Scientist: A tyrosine followed by a proline marks one loop of the site on our target, the UPF0201 protein BA066_04495 from the TACK group.

The target is: MRGKCGRHAQGLLPEDGSPTTTGGDRGILGEEVPGLGLDNRLSLRVVLEAEVYPTEDERRVMQAMKTIVPFSEEVDDVEVLEGPVKLIRVRKEGHDSLSKLRSSLRNNRVLDTARSLLLSKRGEIRPLRFHKQAAMVGRINLVDDEEFSPMGAIVLRIEYEGDPTILADWLAPKTERGRPVGEATLQDLLRGRREVSNI

The starting design, an 86-residue minibinder with two helices, is: DEELRRAIRERERIIHALGHVKKGLADIMLYAKAQVDKLRASGGSPELIRFYEQVAEDAKNSHHAVLDIVEALLSQIMALERELAS

Co-folded model of the target and the binder:
């Protein structure tokens, strides 16, 4: 029932560091798992939200949201919750939903900021917030205010079954002298563990 | 390129201040719409309803004007950032 194991508890082990190559348990040579199937991949889901004030254009807010996570109203799970302030909520599955953002964050100033906001001191995944008007013109501005102000932010929540530090190492790795270091690969993300030889 | 970085920071400060103006205009619009709803539910004065509807419309138009300024400043920041990267 709780297929979203990382969502209900931090009971998912952050490091499943025993890779397998054939049928034996070989930690060092077993990092490579040939042909990752869908059954062996950890889930990643994103929830993207933004408020639409009565003074704002809903289509422009949606366009701003697409700067962060591309989506299509025709094929993706897009809800518009009505009210004095509307809420647009988009749900997408898979790491592909973050590909554009991952590319955008690779500026080393943005990577360090993104990482510090994404990962709590206790190693939990936190929402990322983006300036709405900047996104309307295609600019990624991370905001560190956890509350809506002045017009609310675009809020991205990432639900990942694996170790949050692997997500952070893939999406917003640490930098040294402006260069990403210690990056997790996509395969690391999908398996939920780091390959020893990649360190 | 301290001059370019200062120019960016000044524009960001102005954008931040304008964000507060936009929030105030949105709050005015929400208040005005709530008053219209209350008046309609209680059979209130059509003149008061029209007044609050006009307040909401004026707040909306003012918000769009402020948004244009914010977008212009953001475009200038993007141009300055391109200069820093060159």

Colleague: Every structure and binding outcome here is a computed prediction, not a measurement. Each mutant is made from the best design so far and compared with it.

Scientist: Suppose the binder carries Leu74→Phe. Does it become a poorer binder?

Colleague: No, it is predicted to be better, so Phe74 stays. On helix 2, leucine meets the target's Gln133 and Ala134. The larger ring also reaches His131, probably filling that patch better. Elsewhere, binder His63 gains a hydrogen bond to target Thr55, and binder Glu71 meets target Met136.

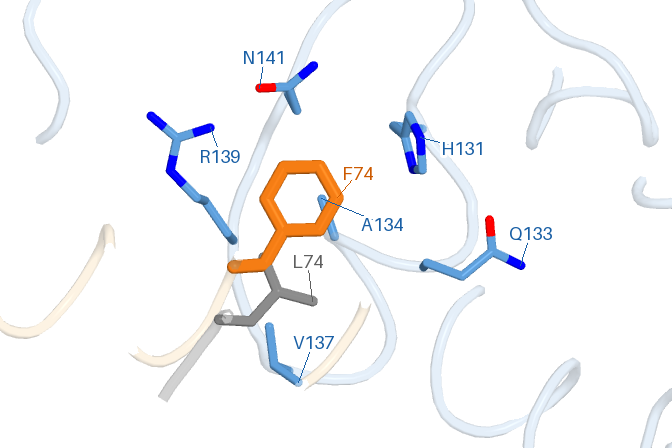
Leu74→Phe, with the old side chain gray, the new one orange, and target residues including His131, Gln133 and Ala134 blue. Dashes in these pictures mark polar contacts in a single prediction; only those that persist from model to model count as bonds in the text.

Scientist: Tell me whether Leu25→Tyr/Ser75→Arg gains or loses affinity.

Colleague: It gains predicted affinity, and both mutations carry forward. Position 25 has no steady target contact either way. Ser75 only grazes target Val137, while arginine lies against it, despite the like charge of target Arg60 nearby. Binder Glu71 loses its Met136 contact. Arginine's reach may help, but neither mutation is tested alone.

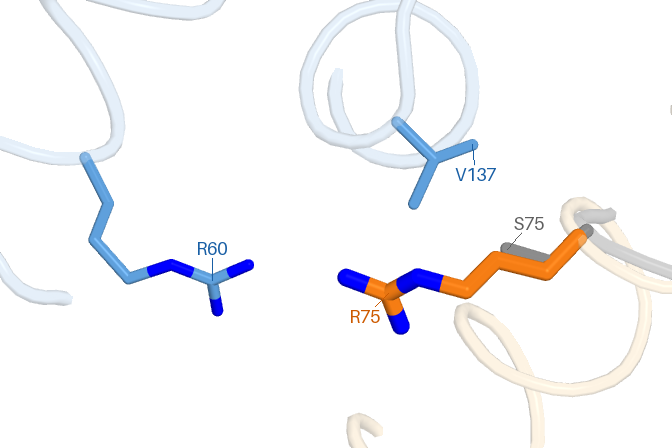
Ser75→Arg beside target Arg60 and Val137.

Scientist: Does His63→Met leave affinity intact?

Colleague: No, predicted affinity drops. Methionine still touches target Thr55, but loses the hydrogen bond and the contact with target Met151. Some helix 1 contacts go too. Histidine's polar ring seems to suit a spot beside threonine.

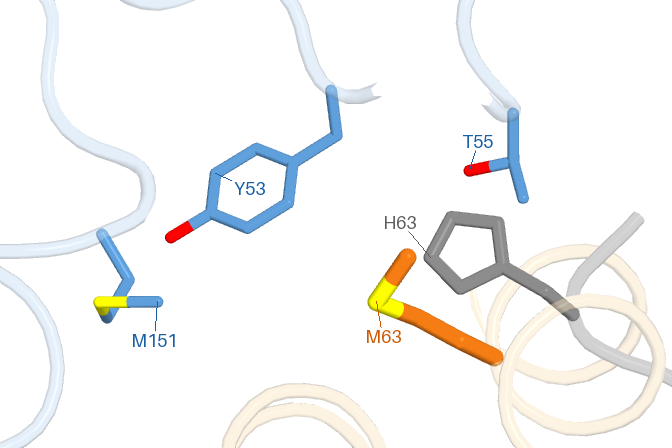
His63→Met beside target Tyr53, Thr55 and Met151.

Scientist: Would His20→Leu/Phe74→Leu make a poorer binder?

Colleague: Yes, the prediction is poorer. On helix 1, Leu20 rests against target Pro150, which histidine only brushes, but Leu74 gives up target His131. Given the earlier single mutation at 74, losing the ring is the likelier cause.

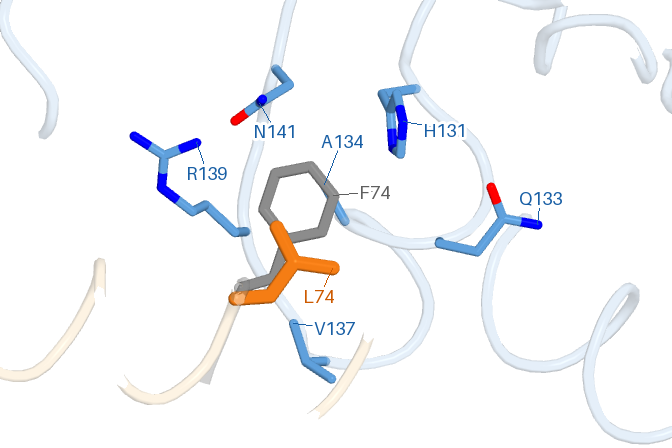
Phe74→Leu beside target His131, Gln133, Ala134 and Val137.

Scientist: Does Met78→Gly gain or lose affinity?

Colleague: Neither; computed affinity is about unchanged, and Met78 stays. Methionine lies across target Val137, Gly138 and Arg139, while glycine hardly reaches Arg139. Binder Glu12 also loses its salt bridge to that arginine, but binder Phe74 now touches it, perhaps compensating.

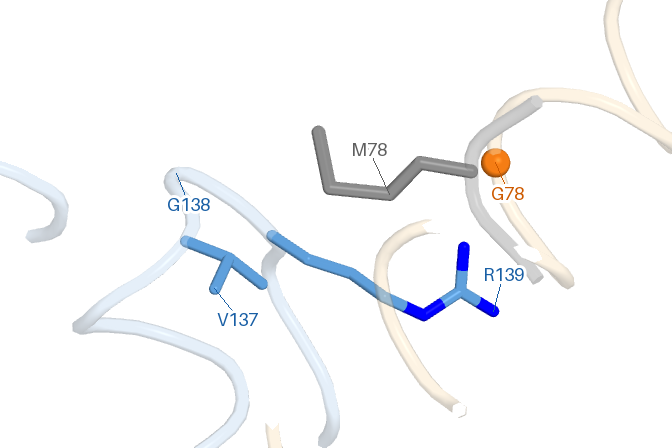
Met78→Gly beside target Val137, Gly138 and Arg139.

Scientist: Is affinity intact with Gly19→Val/Ile77→Trp?

Colleague: No, predicted affinity falls sharply. Beforehand, Gly19 skims target Pro150 and Ile77 leans on target Arg139. The mutant cannot be placed reliably, so its contacts are unknown. Added bulk at either position may crowd the interface.

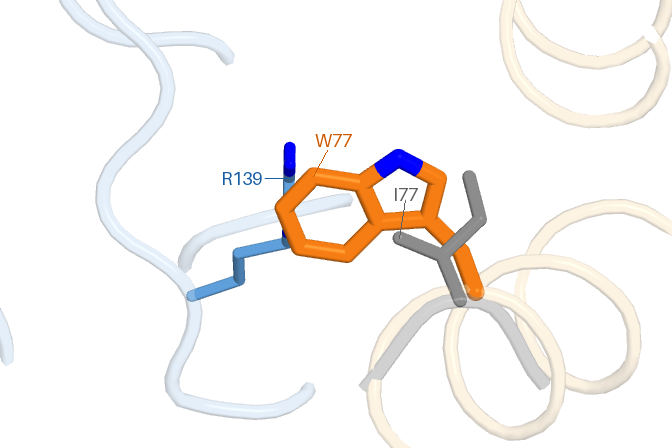
Ile77→Trp laid onto the earlier design's pose, beside target Arg139.

Scientist: Suppose Met29→Ala is present. Is the binder poorer?

Colleague: No, it is predicted to be far better, and becomes the best design so far. On helix 1, methionine touches target Pro54 and Thr55, while alanine keeps only Pro54. Binder Leu67 gains target Met136, and Glu12 loses its salt bridge. A small side chain may let that loop settle more comfortably, though the contacts hardly explain so large a gain.

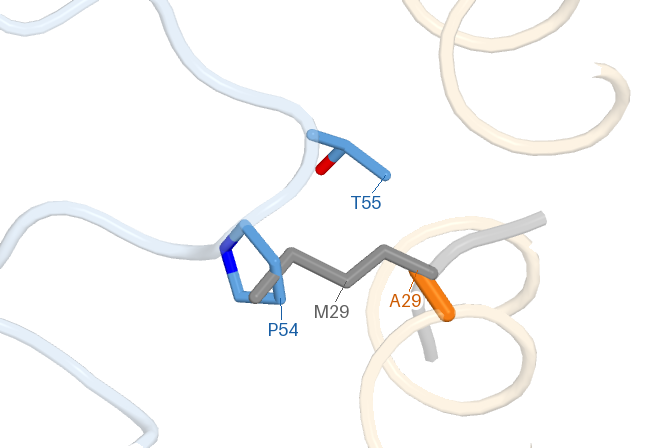
Met29→Ala beside target Pro54 and Thr55.

Scientist: Tell me whether Glu71→Asp/Gln76→Ile gains or loses affinity.

Colleague: It loses predicted affinity. Asp71 keeps glutamate's salt bridge to target Arg60 and its contact with Val137, and adds a hydrogen bond to Gln133. Position 76 has no steady target contact in either form. Binder Leu67 gains target Arg60, while binder Lys22 loses target Met151. These contacts don't clearly explain the loss, and either mutation could be responsible.

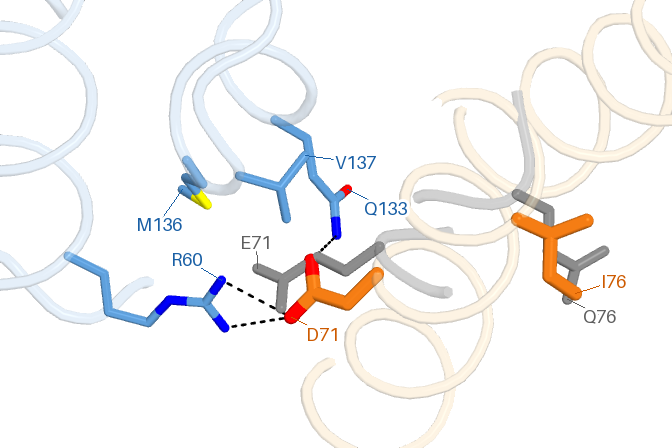
Glu71→Asp/Gln76→Ile with target Arg60, Gln133, Met136 and Val137.

Scientist: Does Glu12→Leu leave affinity intact?

Colleague: Yes, modelled affinity holds. By now Glu12 only grazes target Met1 and Arg139, and leucine just brushes Asn141. With the salt bridge already gone, there is probably little to lose.

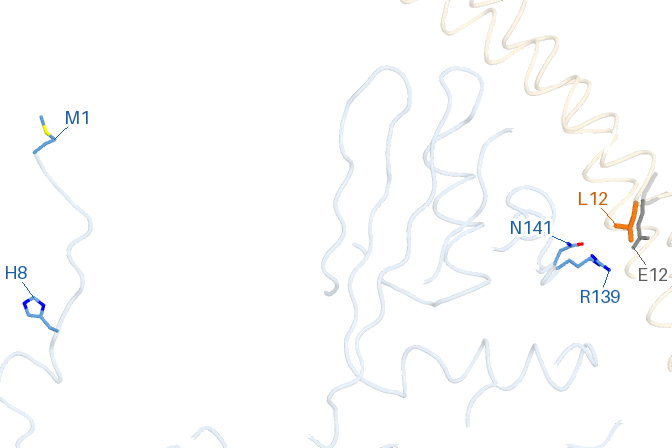
Glu12→Leu with target Met1, Arg139 and Asn141.

Scientist: Would Arg13→Met make the binder poorer?

Colleague: No, it is expected to be about as good. Neither side chain makes lasting contact with the target from this helix 1 position.

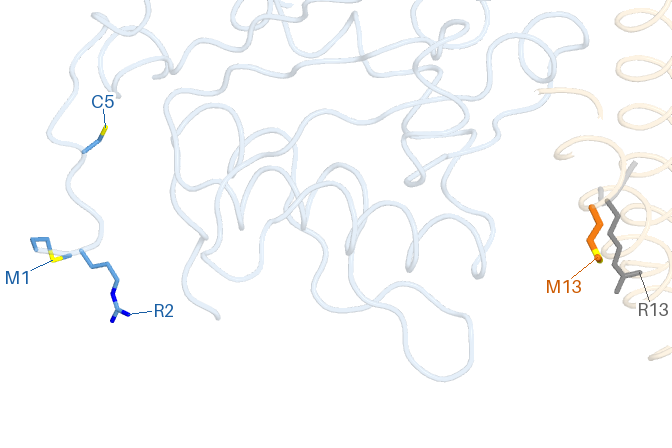
Arg13→Met with target Met1, Arg2 and Cys5.

Scientist: Does Arg13→Tyr/His16→Val gain or lose affinity?

Colleague: Neither, by the prediction. Tyr13 also finds no steady partner, and valine takes over histidine's contact with target Phe148. Binder His20 settles against target Pro150, without evident benefit.

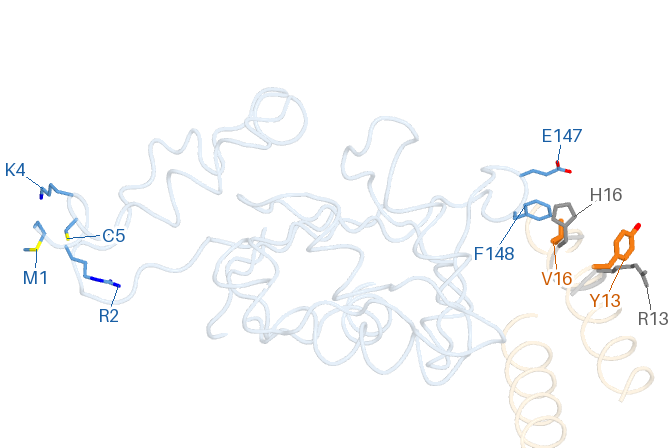
Arg13→Tyr/His16→Val with target Met1, Arg2, Glu147 and Phe148.

Scientist: Does His16→Val alone preserve affinity?

Colleague: Yes, predicted affinity is intact. Both side chains rest against target Phe148, so that contact apparently needs no ring on the binder. None of these mutations at 12, 13 or 16 carries forward.

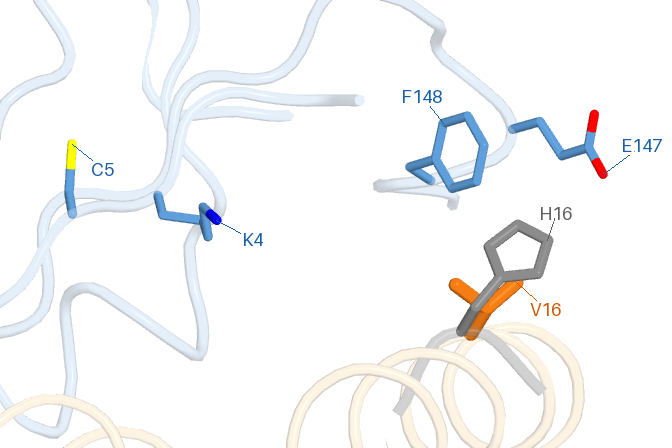
His16→Val beside target Glu147 and Phe148.

Scientist: Suppose the binder has Lys22→Met. Is it poorer?

Colleague: No, it is predicted to be better, and Met22 is kept. Both side chains reach from helix 1 to target Gln133 and Met151, and binder His20 gains target Pro150. Methionine offers similar length without a charge, which plausibly suits a place against another methionine.

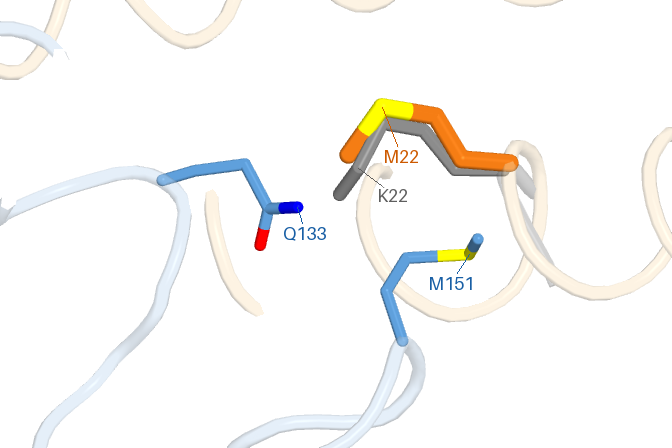
Lys22→Met beside target Gln133 and Met151.

Scientist: Tell me whether Phe74→Arg gains or loses affinity.

Colleague: It loses a great deal of predicted affinity. Arginine hydrogen-bonds to target His131 and keeps Ala134 and Val137, but leaves Gln133. Binder Met22 loses Gln133 too, and binder His20 and Lys23 lose target Pro150. A flexible, charged chain seems a poor substitute for a flat, nonpolar ring here.

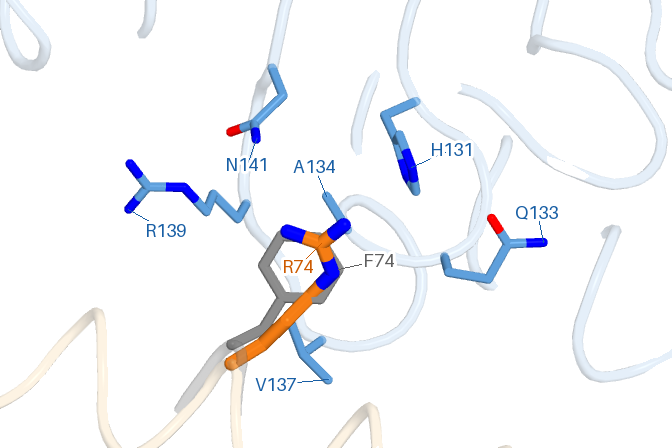
Phe74→Arg beside target His131, Gln133, Ala134 and Val137.

Scientist: Does Leu30→Ile leave affinity intact?

Colleague: Yes, computed affinity is much the same, and Leu30 stays. Isoleucine keeps target Tyr53 and Pro54 but loses Pro84 and Val85, suggesting that the latter contacts add little.

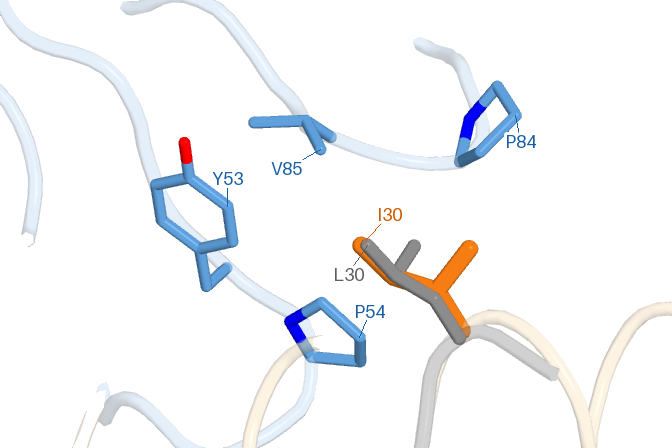
Leu30→Ile beside target Tyr53, Pro54, Pro84 and Val85.

Scientist: Would Glu12→Asn give a poorer binder?

Colleague: No, it is predicted to be about as good, so Glu12 remains. Asparagine gives up a faint contact with target Arg139, which binder Phe74 now touches. Again, the charge at 12 looks dispensable.

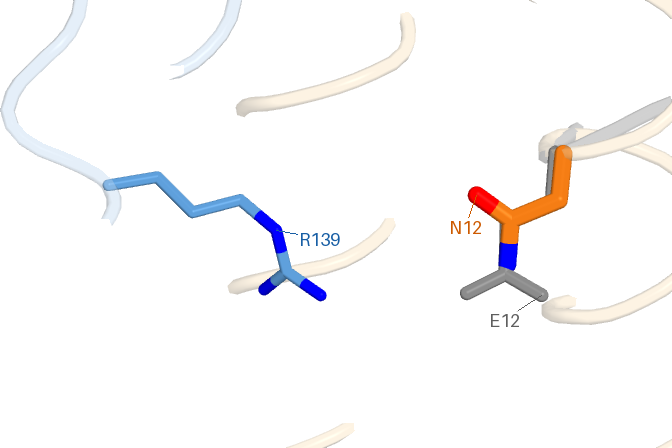
Glu12→Asn with target Arg139.

Scientist: Does Ala59→Leu gain or lose affinity?

Colleague: Neither; modelled affinity is about unchanged, and Ala59 stays. From helix 2, both side chains only skim target Thr55, so the extra bulk finds nothing new to touch.

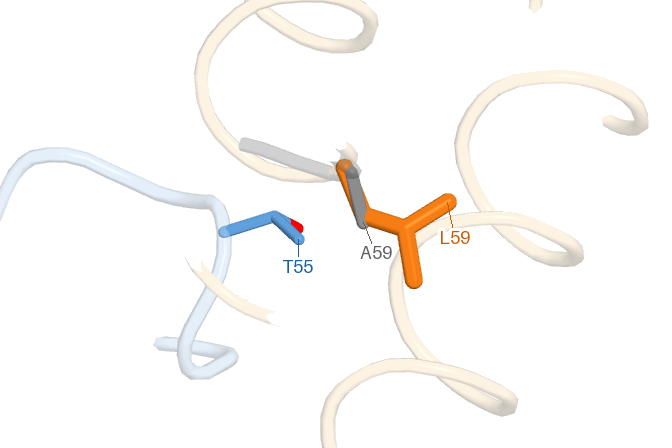
Ala59→Leu beside target Thr55.

Scientist: Which design is best overall?

Colleague: The one carrying Lys22→Met/Leu25→Tyr/Met29→Ala/Leu74→Phe/Ser75→Arg. It is predicted to bind far better than the start, with a confidently modelled interface.

Its sequence is: DEELRRAIRERERIIHALGHVMKGYADIALYAKAQVDKLRASGGSPELIRFYEQVAEDAKNSHHAVLDIVEALFRQIMALERELAS

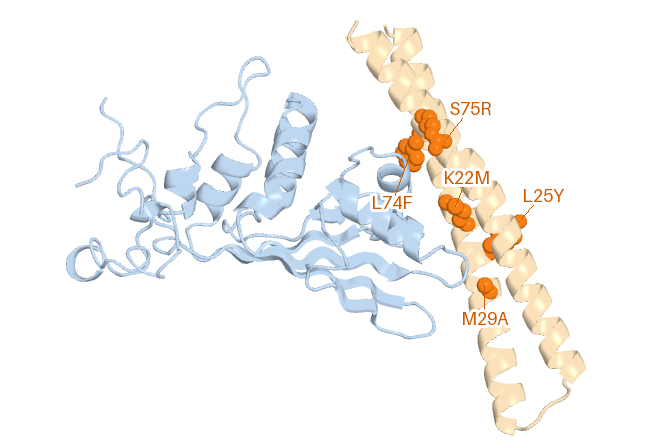
The whole final complex, with the target pale blue, the binder pale orange, and side chains that differ from the start as orange spheres.

Scientist: What does this target want from a binder?

Colleague: On helix 2, the predictions favor an aromatic ring at 74 against target His131, Gln133, Ala134 and Val137, and histidine at 63 to hydrogen-bond with target Thr55. Binder Glu71 and Glu81 form salt bridges with target Arg60 and Arg139, though neither is tested alone. Tyr25 and Arg75 are supported only as a pair.

On helix 1, the predictions favor uncharged methionine at 22 beside target Met151, a small residue at 29 beside target Pro54, and leucine or isoleucine at 30 against target Tyr53. Binder positions 12, 13, 16, 59 and 78 tolerate the replacements tried.

They disfavor leucine and especially arginine at 74, methionine at 29 or 63, the Asp71/Ile76 pair, and enlarging 19 and 77 together.